# Building a minibinder for an F-box/LRR-repeat protein

Target, an F-box/LRR-repeat protein from *Stephania cephalantha* (possibly one domain of it): MSCLRSINLSRSRFLSHTGLSNLVVNCQYLVEIDLSGVTKLTDLGALAISKASNLEKLWLAVCRLITDVGIGYIADGCRKLKLIDLRWCLGVGDLGVGLIAVKCEEIRSLYLSYVNVSLIFAQTLSLSC

Starting binder, a 63-residue minibinder: RRVTLYLDARDDDGKTHKFRADTYVEGGEIKVEVYPSEPVSPKLFEEVRRLALALARLFLGRR

Co-folded model of the target and the binder:
Amino acid sequence: MSCLRSINLSRSRFLSHTGLSNLVVNCQYLVEIDLSGVTKLTDLGALAISKASNLEKLWLAVCRLITDVGIGYIADGCRKLKLIDLRWCLGVGDLGVGLIAVKCEEIRSLYLSYVNVSLIFAQTLSLSC
Amino acid sequence: RRVTLYLDARDDDGKTHKFRADTYVEGGEIKVEVYPSEPVSPKLFEEVRRLALALARLFLGRR
């Protein structure tokens, strides 16, 4: 358990935020977590993920209950993040993507299909940089 | 440093198209290369390119 670096929990129907928190705390070397299709995962689950400070790759495709708030938690805690998959995260938009950009300085890949990102927001934010 | 973006965009007919945008810094300049998954109108291509460039500036230019 303590040596576990990669966990695939995709499409898990019974994963609670408490169970996820215990997993993350007990697996301090986690680098990759796949939570695609965990459709009941909420921002409380995102808070649990935020404790995985060594996380580099996170798949959240079709996690429809995650919002910009949850993405903010992840961005604050997962500073080593290099890949994030947000496809079909309908509650995530410009603010969440912006928080990842500001806080996750090692990002190399983003999957943003069906994420609410606008050209106006991206242009406005890029001018402030 | 390099950021790959996977985006989608809807054309005037309401059809959604997928894109990969490779963004990187070369010679101190931010570069963007956009690859549609299928042929798209020049209008849609340029809209996606502008979005990808703005995102690239956000992710690569914050220093």
């Amino acid at each position: 358990m303590s040596c576990l670096r990669s966990i695939n929990l995709s499409r898990s129907r019974f994963l609670s935020h408490t169970g996820l928190s215990n997993l993350v705390v007990n697996c301090q070397y986690l680098v990759e977590i796949d939570l695609s299709g965990v459709t009941k995962l909420t921002d409380l689950g995102a808070l649990a993920i935020s404790k995985a400070s060594n996380l580099e790759k996170l798949w959240l495709a079709v996690c429809r209950l995650i919002t910009d708030v949850g993405i903010g938690y992840i961005a604050d805690g997962c500073r080593k993040l290099k890949l994030i998959d947000l496809r079909w995260c309908l509650g995530v938009g410009d603010l969440g993507v912006g928080l990842i950009a500001v806080k996750c300085e090692e990002i190399r890949s983003l999957y943003l299909s069906y994420v609410n990102v606008s050209l106006i927001f991206a242009q406005t934010l890029s001018l402030s940089c | 440093r390099r950021v790959t973006l996977y985006l989608d965009a809807r054309d005037d007919d309401g059809k959604t198209h997928k894109f990969r945008a490779d963004t990187y810094v070369e010679g101190g300049e931010i570069k963007v290369e956009v690859y549609p998954s299928e042929p798209v109108s020049p209008k849609l291509f340029e809209e996606v390119r502008r979005l990808a460039l703005a995102l690239a500036r956000l992710f690569l230019g914050r220093r």

The structures and the effects of the mutations all come from computation on modelled interfaces; nothing here was measured in an experiment.

## Strand 1 and the helix of the binder

Claim: the A9R variant is a better binder than the parent, which here is the starting binder. Agree or disagree?

Prediction: Agree; it is expected to bind better, so R9 is kept and joins the parent. Position 9 lies in the binder's strand 1, where the original alanine has no steady contact with the target. In the model, the new arginine side chain hydrogen-bonds to the backbone of the target's V117. A likely reason for the gain is that a long, polar side chain can reach a partner that alanine's small, nonpolar one cannot.

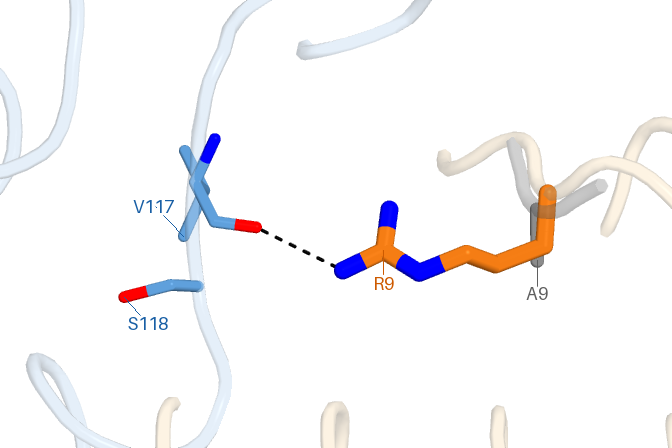
Close-up of A9R with target residues V117 and S118; the old side chain is gray, the new one orange and the target's residues blue. The close-ups each come from a single predicted structure, whose polar contacts are dashed; only those that persist from model to model count as bonds in the text.

Would you expect T4F, also in strand 1 of the binder, to destabilise the binder–target complex?

Prediction: No, stability likely stays about the same, and the parent keeps T4. This residue meets the target through its backbone, which hydrogen-bonds with the backbones of the target's R108 and L110. Those bonds are still there with phenylalanine in place. The new ring adds no listed contact of its own, which probably explains why so large a change of side chain matters so little. Elsewhere, the binder's L58 picks up a contact with the target's S126, with no visible benefit.

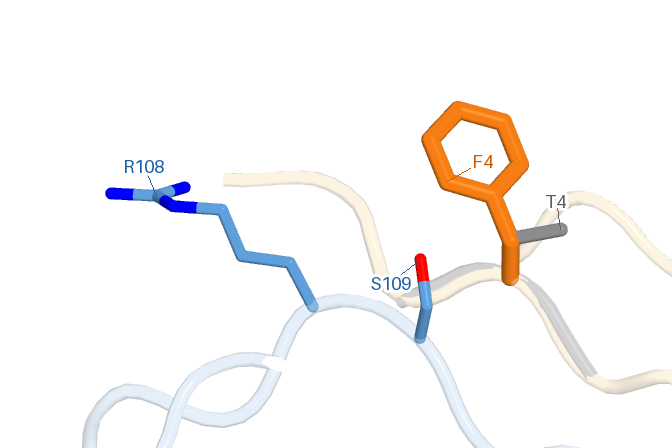
Close-up of T4F with target residues R108 and S109.

Classify the effect of F59M, in the binder's helix, on binding to the target: increased, decreased or unchanged?

Prediction: Roughly unchanged, so F59 stays. The phenylalanine sits among five target residues: V97, I100, A101, I107 and L110. Methionine keeps only A101 and I107, while the binder's V3 gains a contact with the target's R108. Losing three neighbours might be expected to cost something. One possible reason it doesn't is that methionine is also large and hydrophobic, so the character of the contact survives even though its extent shrinks.

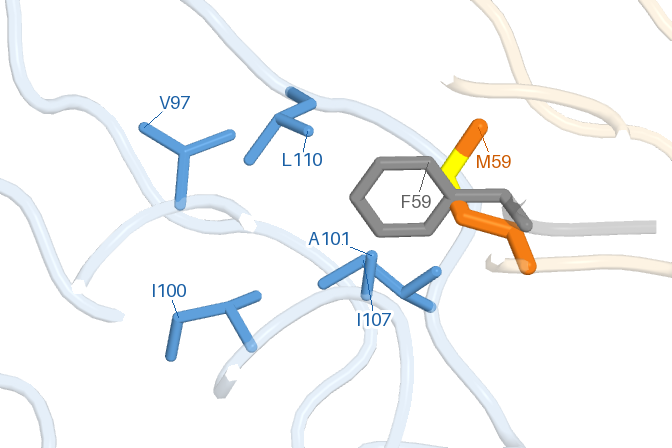
Close-up of F59M with target residues V97, I100, A101, I107 and L110.

Say we engineered V3A into strand 1 of the binder. Gain, loss, or no real change in binding?

Prediction: Loss; binding is expected to be weaker, and V3 stays in the parent. Valine rests against the target's I107, one hydrophobic side chain against another. The alanine no longer makes that contact and is modelled against the target's R108 instead. Alanine is probably too small to fill valine's place beside I107.

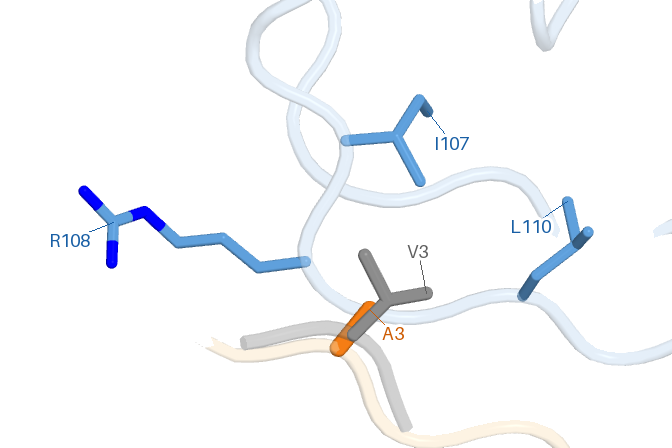
Close-up of V3A with target residues I107, R108 and L110.

What would you expect if Y6F were applied to strand 1 of the binder and then tested against the target?

Prediction: Expect roughly unchanged binding; the parent keeps its tyrosine. Y6 does two jobs. Its backbone hydrogen-bonds with the backbones of the target's L110, L112 and S113, and its side chain packs against the target's Y111. Phenylalanine keeps the packing and the backbone bonds to L110 and L112, though the one to S113 is no longer seen. The two side chains differ only by a hydroxyl group, so that group seems to matter little here.

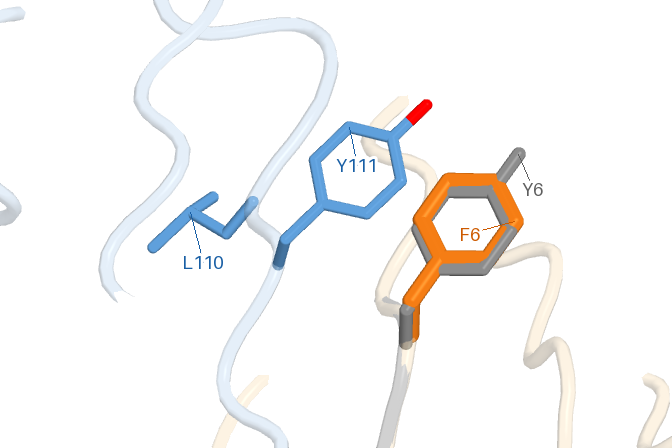
Close-up of Y6F with target residues L110 and Y111.

Claim: with D8Q in strand 1, the binder holds the target better than the parent does. Agree or disagree?

Prediction: Disagree; it is expected to bind worse, and D8 remains. The aspartate touches the target's S113, and its side chain hydrogen-bonds to the backbone of the target's Y114. Glutamine touches both S113 and Y114 and still has a hydrogen bond to Y114, but the bond to that residue's backbone is gone. Glutamine is longer as well as uncharged, and the loss of the backbone bond may be what costs it.

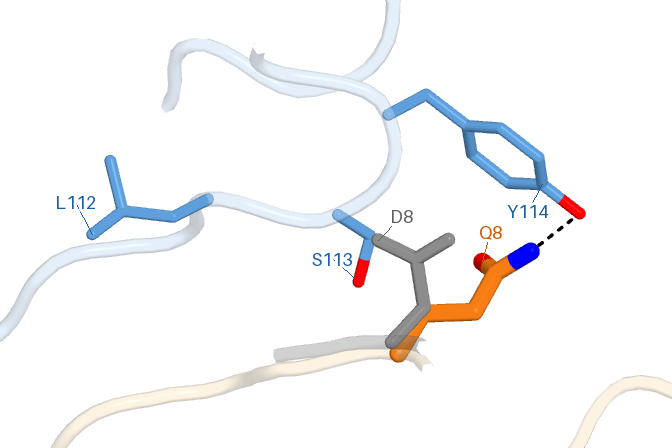
Close-up of D8Q with target residues L112, S113 and Y114.

## The helix, the tail and an outlying loop

Would you expect R57N, in the binder's helix, to destabilise the complex?

Prediction: No, stability likely stays about the same, and R57 is retained. The arginine has only a marginal contact with the target's S126, and the shorter asparagine has no steady contact at all. With so little to lose, the change is probably of small consequence.

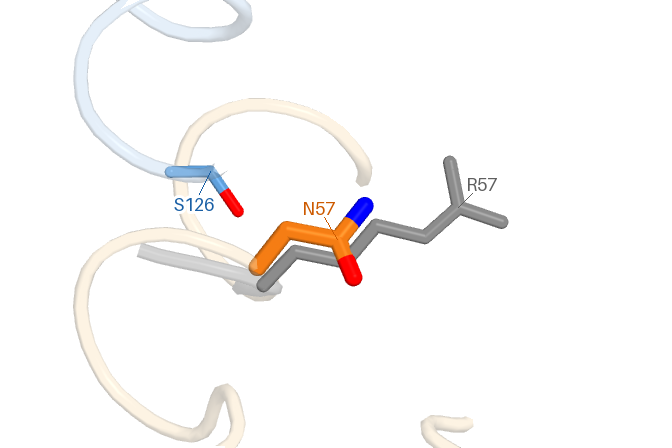
Close-up of R57N with target residue S126.

R50W places a large aromatic side chain in the binder's helix. Is binding to the target increased, decreased or unchanged?

Prediction: Decreased; the complex is expected to be weaker, so R50 stays. The arginine packs against the target's L119. Tryptophan leaves L119 and settles against the target's S126 instead. That trades a hydrophobic neighbour for a small polar one, a poor match for a bulky aromatic ring, which may account for the loss.

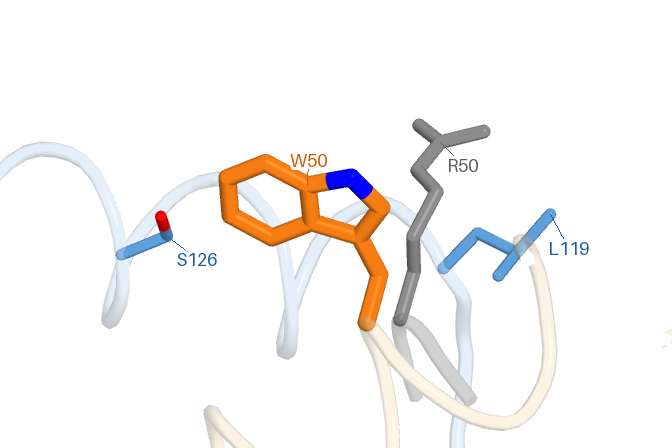
Close-up of R50W with target residues L119 and S126.

Say we engineered R62H near the binder's C-terminal end. Gain, loss, or no real change?

Prediction: No real change is expected, and R62 is kept. The arginine packs against the target's C129, the last residue of the target chain shown, and hydrogen-bonds to its backbone. Histidine makes no steady contact with the target. An interaction disappears without a predicted penalty, so it seems to contribute little, perhaps because it joins the ends of two chains.

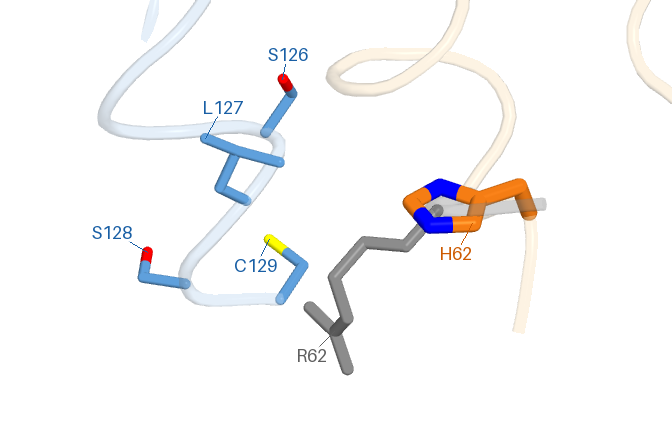
Close-up of R62H with target residues S126, L127, S128 and C129.

What would you expect if G28D were applied to a loop of the binder and then tested?

Prediction: Expect roughly unchanged binding; the parent keeps G28. Neither the glycine nor the aspartate has a steady contact with the target. The added negative charge has no close partner there, which fits the lack of any clear effect.

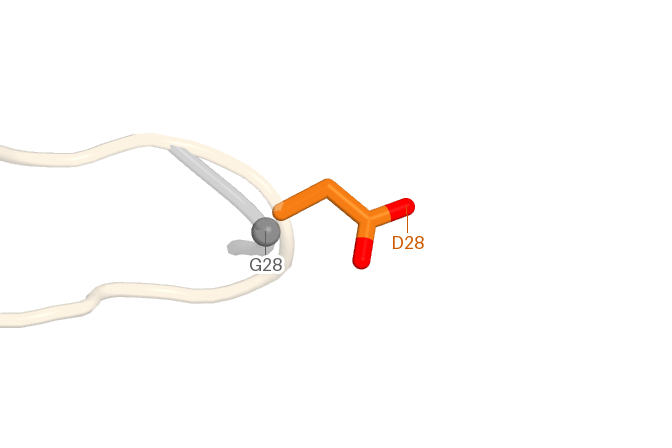
Close-up of G28D, where no target residue is close enough to be drawn.

## Strand 1 again

Claim: Y6Q, at a position already seen with phenylalanine, improves on the parent. Agree or disagree?

Prediction: Disagree; it is expected to bind worse, and Y6 stays. The listed contacts look just like those of Y6F: backbone bonds to the target's L110 and L112, and packing against its Y111. The contacts alone therefore don't separate the two mutations. What does differ is the side chain, since phenylalanine keeps an aromatic ring and glutamine does not. The ring is probably what suits Y111, itself aromatic.

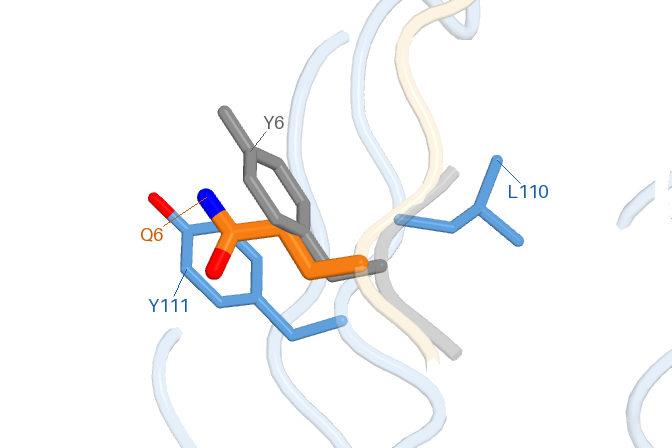
Close-up of Y6Q with target residues L110 and Y111.

Would you expect D8S to destabilise the binder–target complex?

Prediction: No, the complex is likely stabilised, and by a large margin; S8 replaces D8 in the parent. Serine keeps both of aspartate's contacts, touching the target's S113 and hydrogen-bonding through its side chain to the backbone of Y114. Because the contacts match, they don't explain the size of the gain. Serine is smaller and carries no charge, and either trait may help. Lack of charge cannot be enough by itself, since the uncharged glutamine of D8Q is predicted to be worse than aspartate.

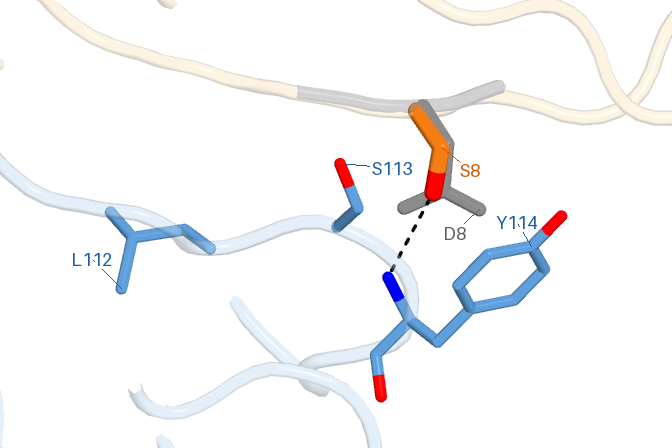
Close-up of D8S with target residues L112, S113 and Y114.

Classify the effect of V3I on binding to the target: increased, decreased or unchanged?

Prediction: Roughly unchanged, so V3 remains. Isoleucine keeps valine's contact with the target's I107 and adds one with R108. Both are branched hydrophobic side chains, and once I107 is covered, the extra bulk appears to bring little more. Alanine, the smaller option, loses I107 and is predicted to be worse.

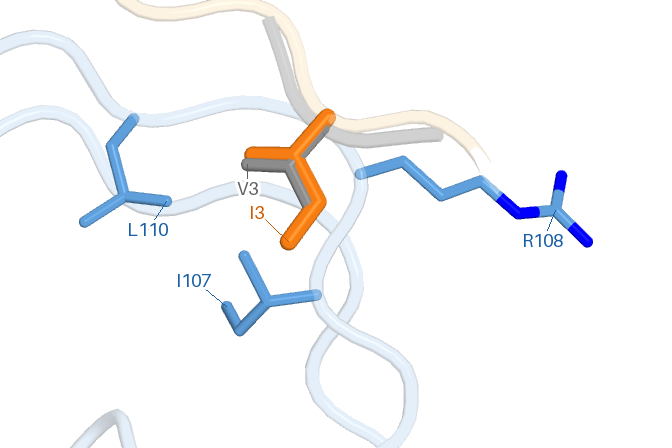
Close-up of V3I with target residues I107, R108 and L110.

Say we engineered S8M into the binder, replacing the parent's new serine. Gain, loss, or no real change?

Prediction: Loss, and a large one; S8 stays. Methionine touches the target's S113 and Y114, but the hydrogen bond to the backbone of Y114 is gone. The binder's T16, in strand 2, also loses its contact with Y114. Methionine's nonpolar side chain cannot replace serine's hydrogen bond, which is a likely part of the cost.

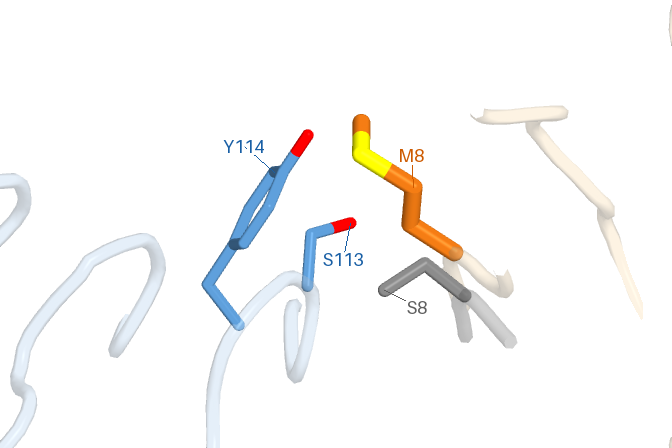
Close-up of S8M with target residues S113 and Y114.

## The helix and strand 2

What would you expect if L58Y were applied to the binder's helix and then tested against the target?

Prediction: Expect weaker binding; L58 is kept. Leucine packs against the target's A101 and L125. Tyrosine keeps both and adds G98, so the contacts give no reason for the decline. Tyrosine is larger than leucine and carries a polar hydroxyl, and one or both may suit these mostly hydrophobic surroundings poorly.

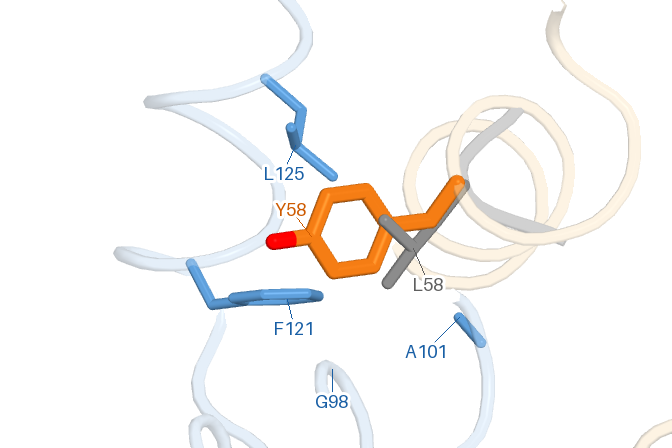
Close-up of L58Y with target residues G98, A101, F121 and L125.

Claim: K18E, which reverses a charge in the binder's strand 2, makes a better binder than the parent. Agree or disagree?

Prediction: Agree; it is expected to bind better, and E18 joins R9 and S8 in the parent. The lysine packs against the target's Y114, while the glutamate hydrogen-bonds to it. The helix also gains contacts in the model: the binder's L51 with the target's S118, A54 with L119, and L55 with L112. The new polar interaction may help, but its share can't be told apart from that of the helix contacts.

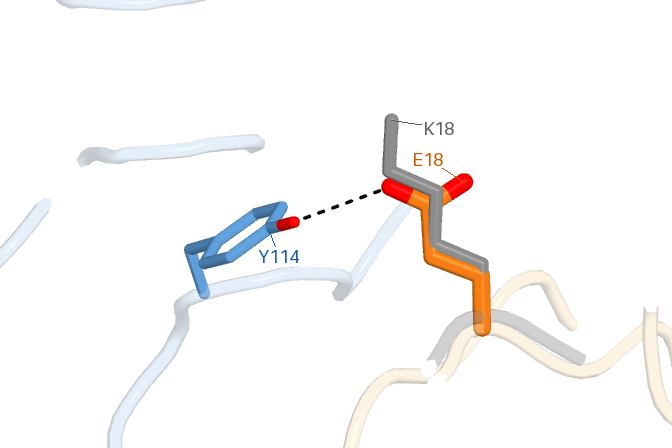
Close-up of K18E with target residue Y114.

Now that the parent carries E18, would you expect L58Y to destabilise the complex?

Prediction: Yes, the complex is likely destabilised, so L58 stays. In this parent, the leucine packs against the target's L119. Tyrosine leaves L119 and touches G98, A101, A122, L125 and S126. Around it, the binder's L51 loses S118, and L55 trades L112 and L119 for V117. Tyrosine's larger size may disturb the leucine contacts nearby, and its own longer list of neighbours does not make up for that.

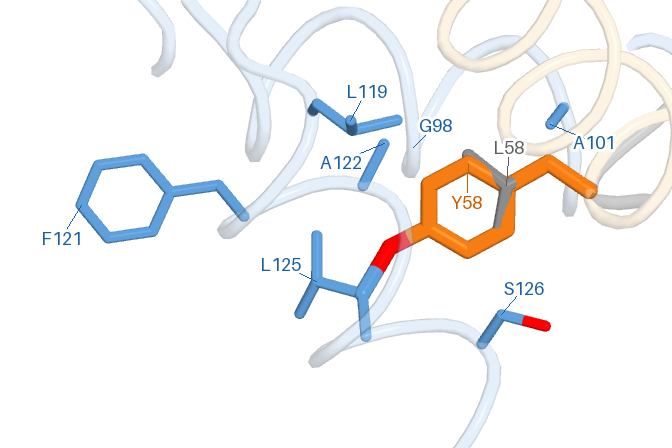
Close-up of L58Y in the parent carrying E18, with target residues G98, A101, L119, F121, A122, L125 and S126.

The best design overall is therefore the starting binder with A9R, D8S and K18E, and it is predicted to bind far better than the start: RRVTLYLSRRDDDGKTHEFRADTYVEGGEIKVEVYPSEPVSPKLFEEVRRLALALARLFLGRR

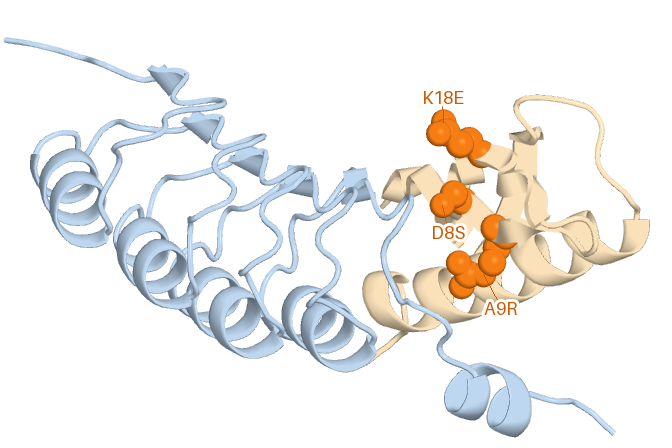
The whole final complex, with the target in pale blue, the binder in pale orange and the side chains that differ from the start as orange spheres.

## What this target wants from a binder

The predictions favor a binder that lays strand 1 along the target's stretch from I107 to V117 and sets its helix against hydrophobic residues such as V97, I100, A101 and L119.

In strand 1, position 3 needs a branched hydrophobic side chain to cover I107. Valine and isoleucine look equivalent, and alanine falls short. Position 4 works through its backbone, so its side chain seems open to change. Position 6 favors an aromatic ring beside Y111, with or without the hydroxyl, and glutamine is best avoided. Position 8 favors a short side chain that can hydrogen-bond to the backbone of Y114. Serine is predicted to be far better than aspartate, while the longer glutamine and methionine both lose that bond and fare worse. At position 9, arginine beats alanine, apparently by reaching the backbone of V117.

In strand 2, glutamate at position 18 is favored over lysine near Y114, though the helix contacts that shift with it leave the cause uncertain.

In the helix, position 58 favors leucine; tyrosine is predicted to be worse in both parents tried, even with more neighbours. Position 59 wants a large hydrophobic side chain and accepts phenylalanine or methionine. Tryptophan at position 50 is best avoided. The binder's L5, L7, L51, A54 and L55 also touch the target in the final model, but they were never varied, so their importance remains untested.

Positions 28, 57 and 62 tolerate the mutations tried and seem to offer little leverage. A wider lesson is that counting contacts is a poor guide here: L58Y gains neighbours and gets worse, F59M loses them and holds steady, and D8S improves greatly with its contacts unchanged.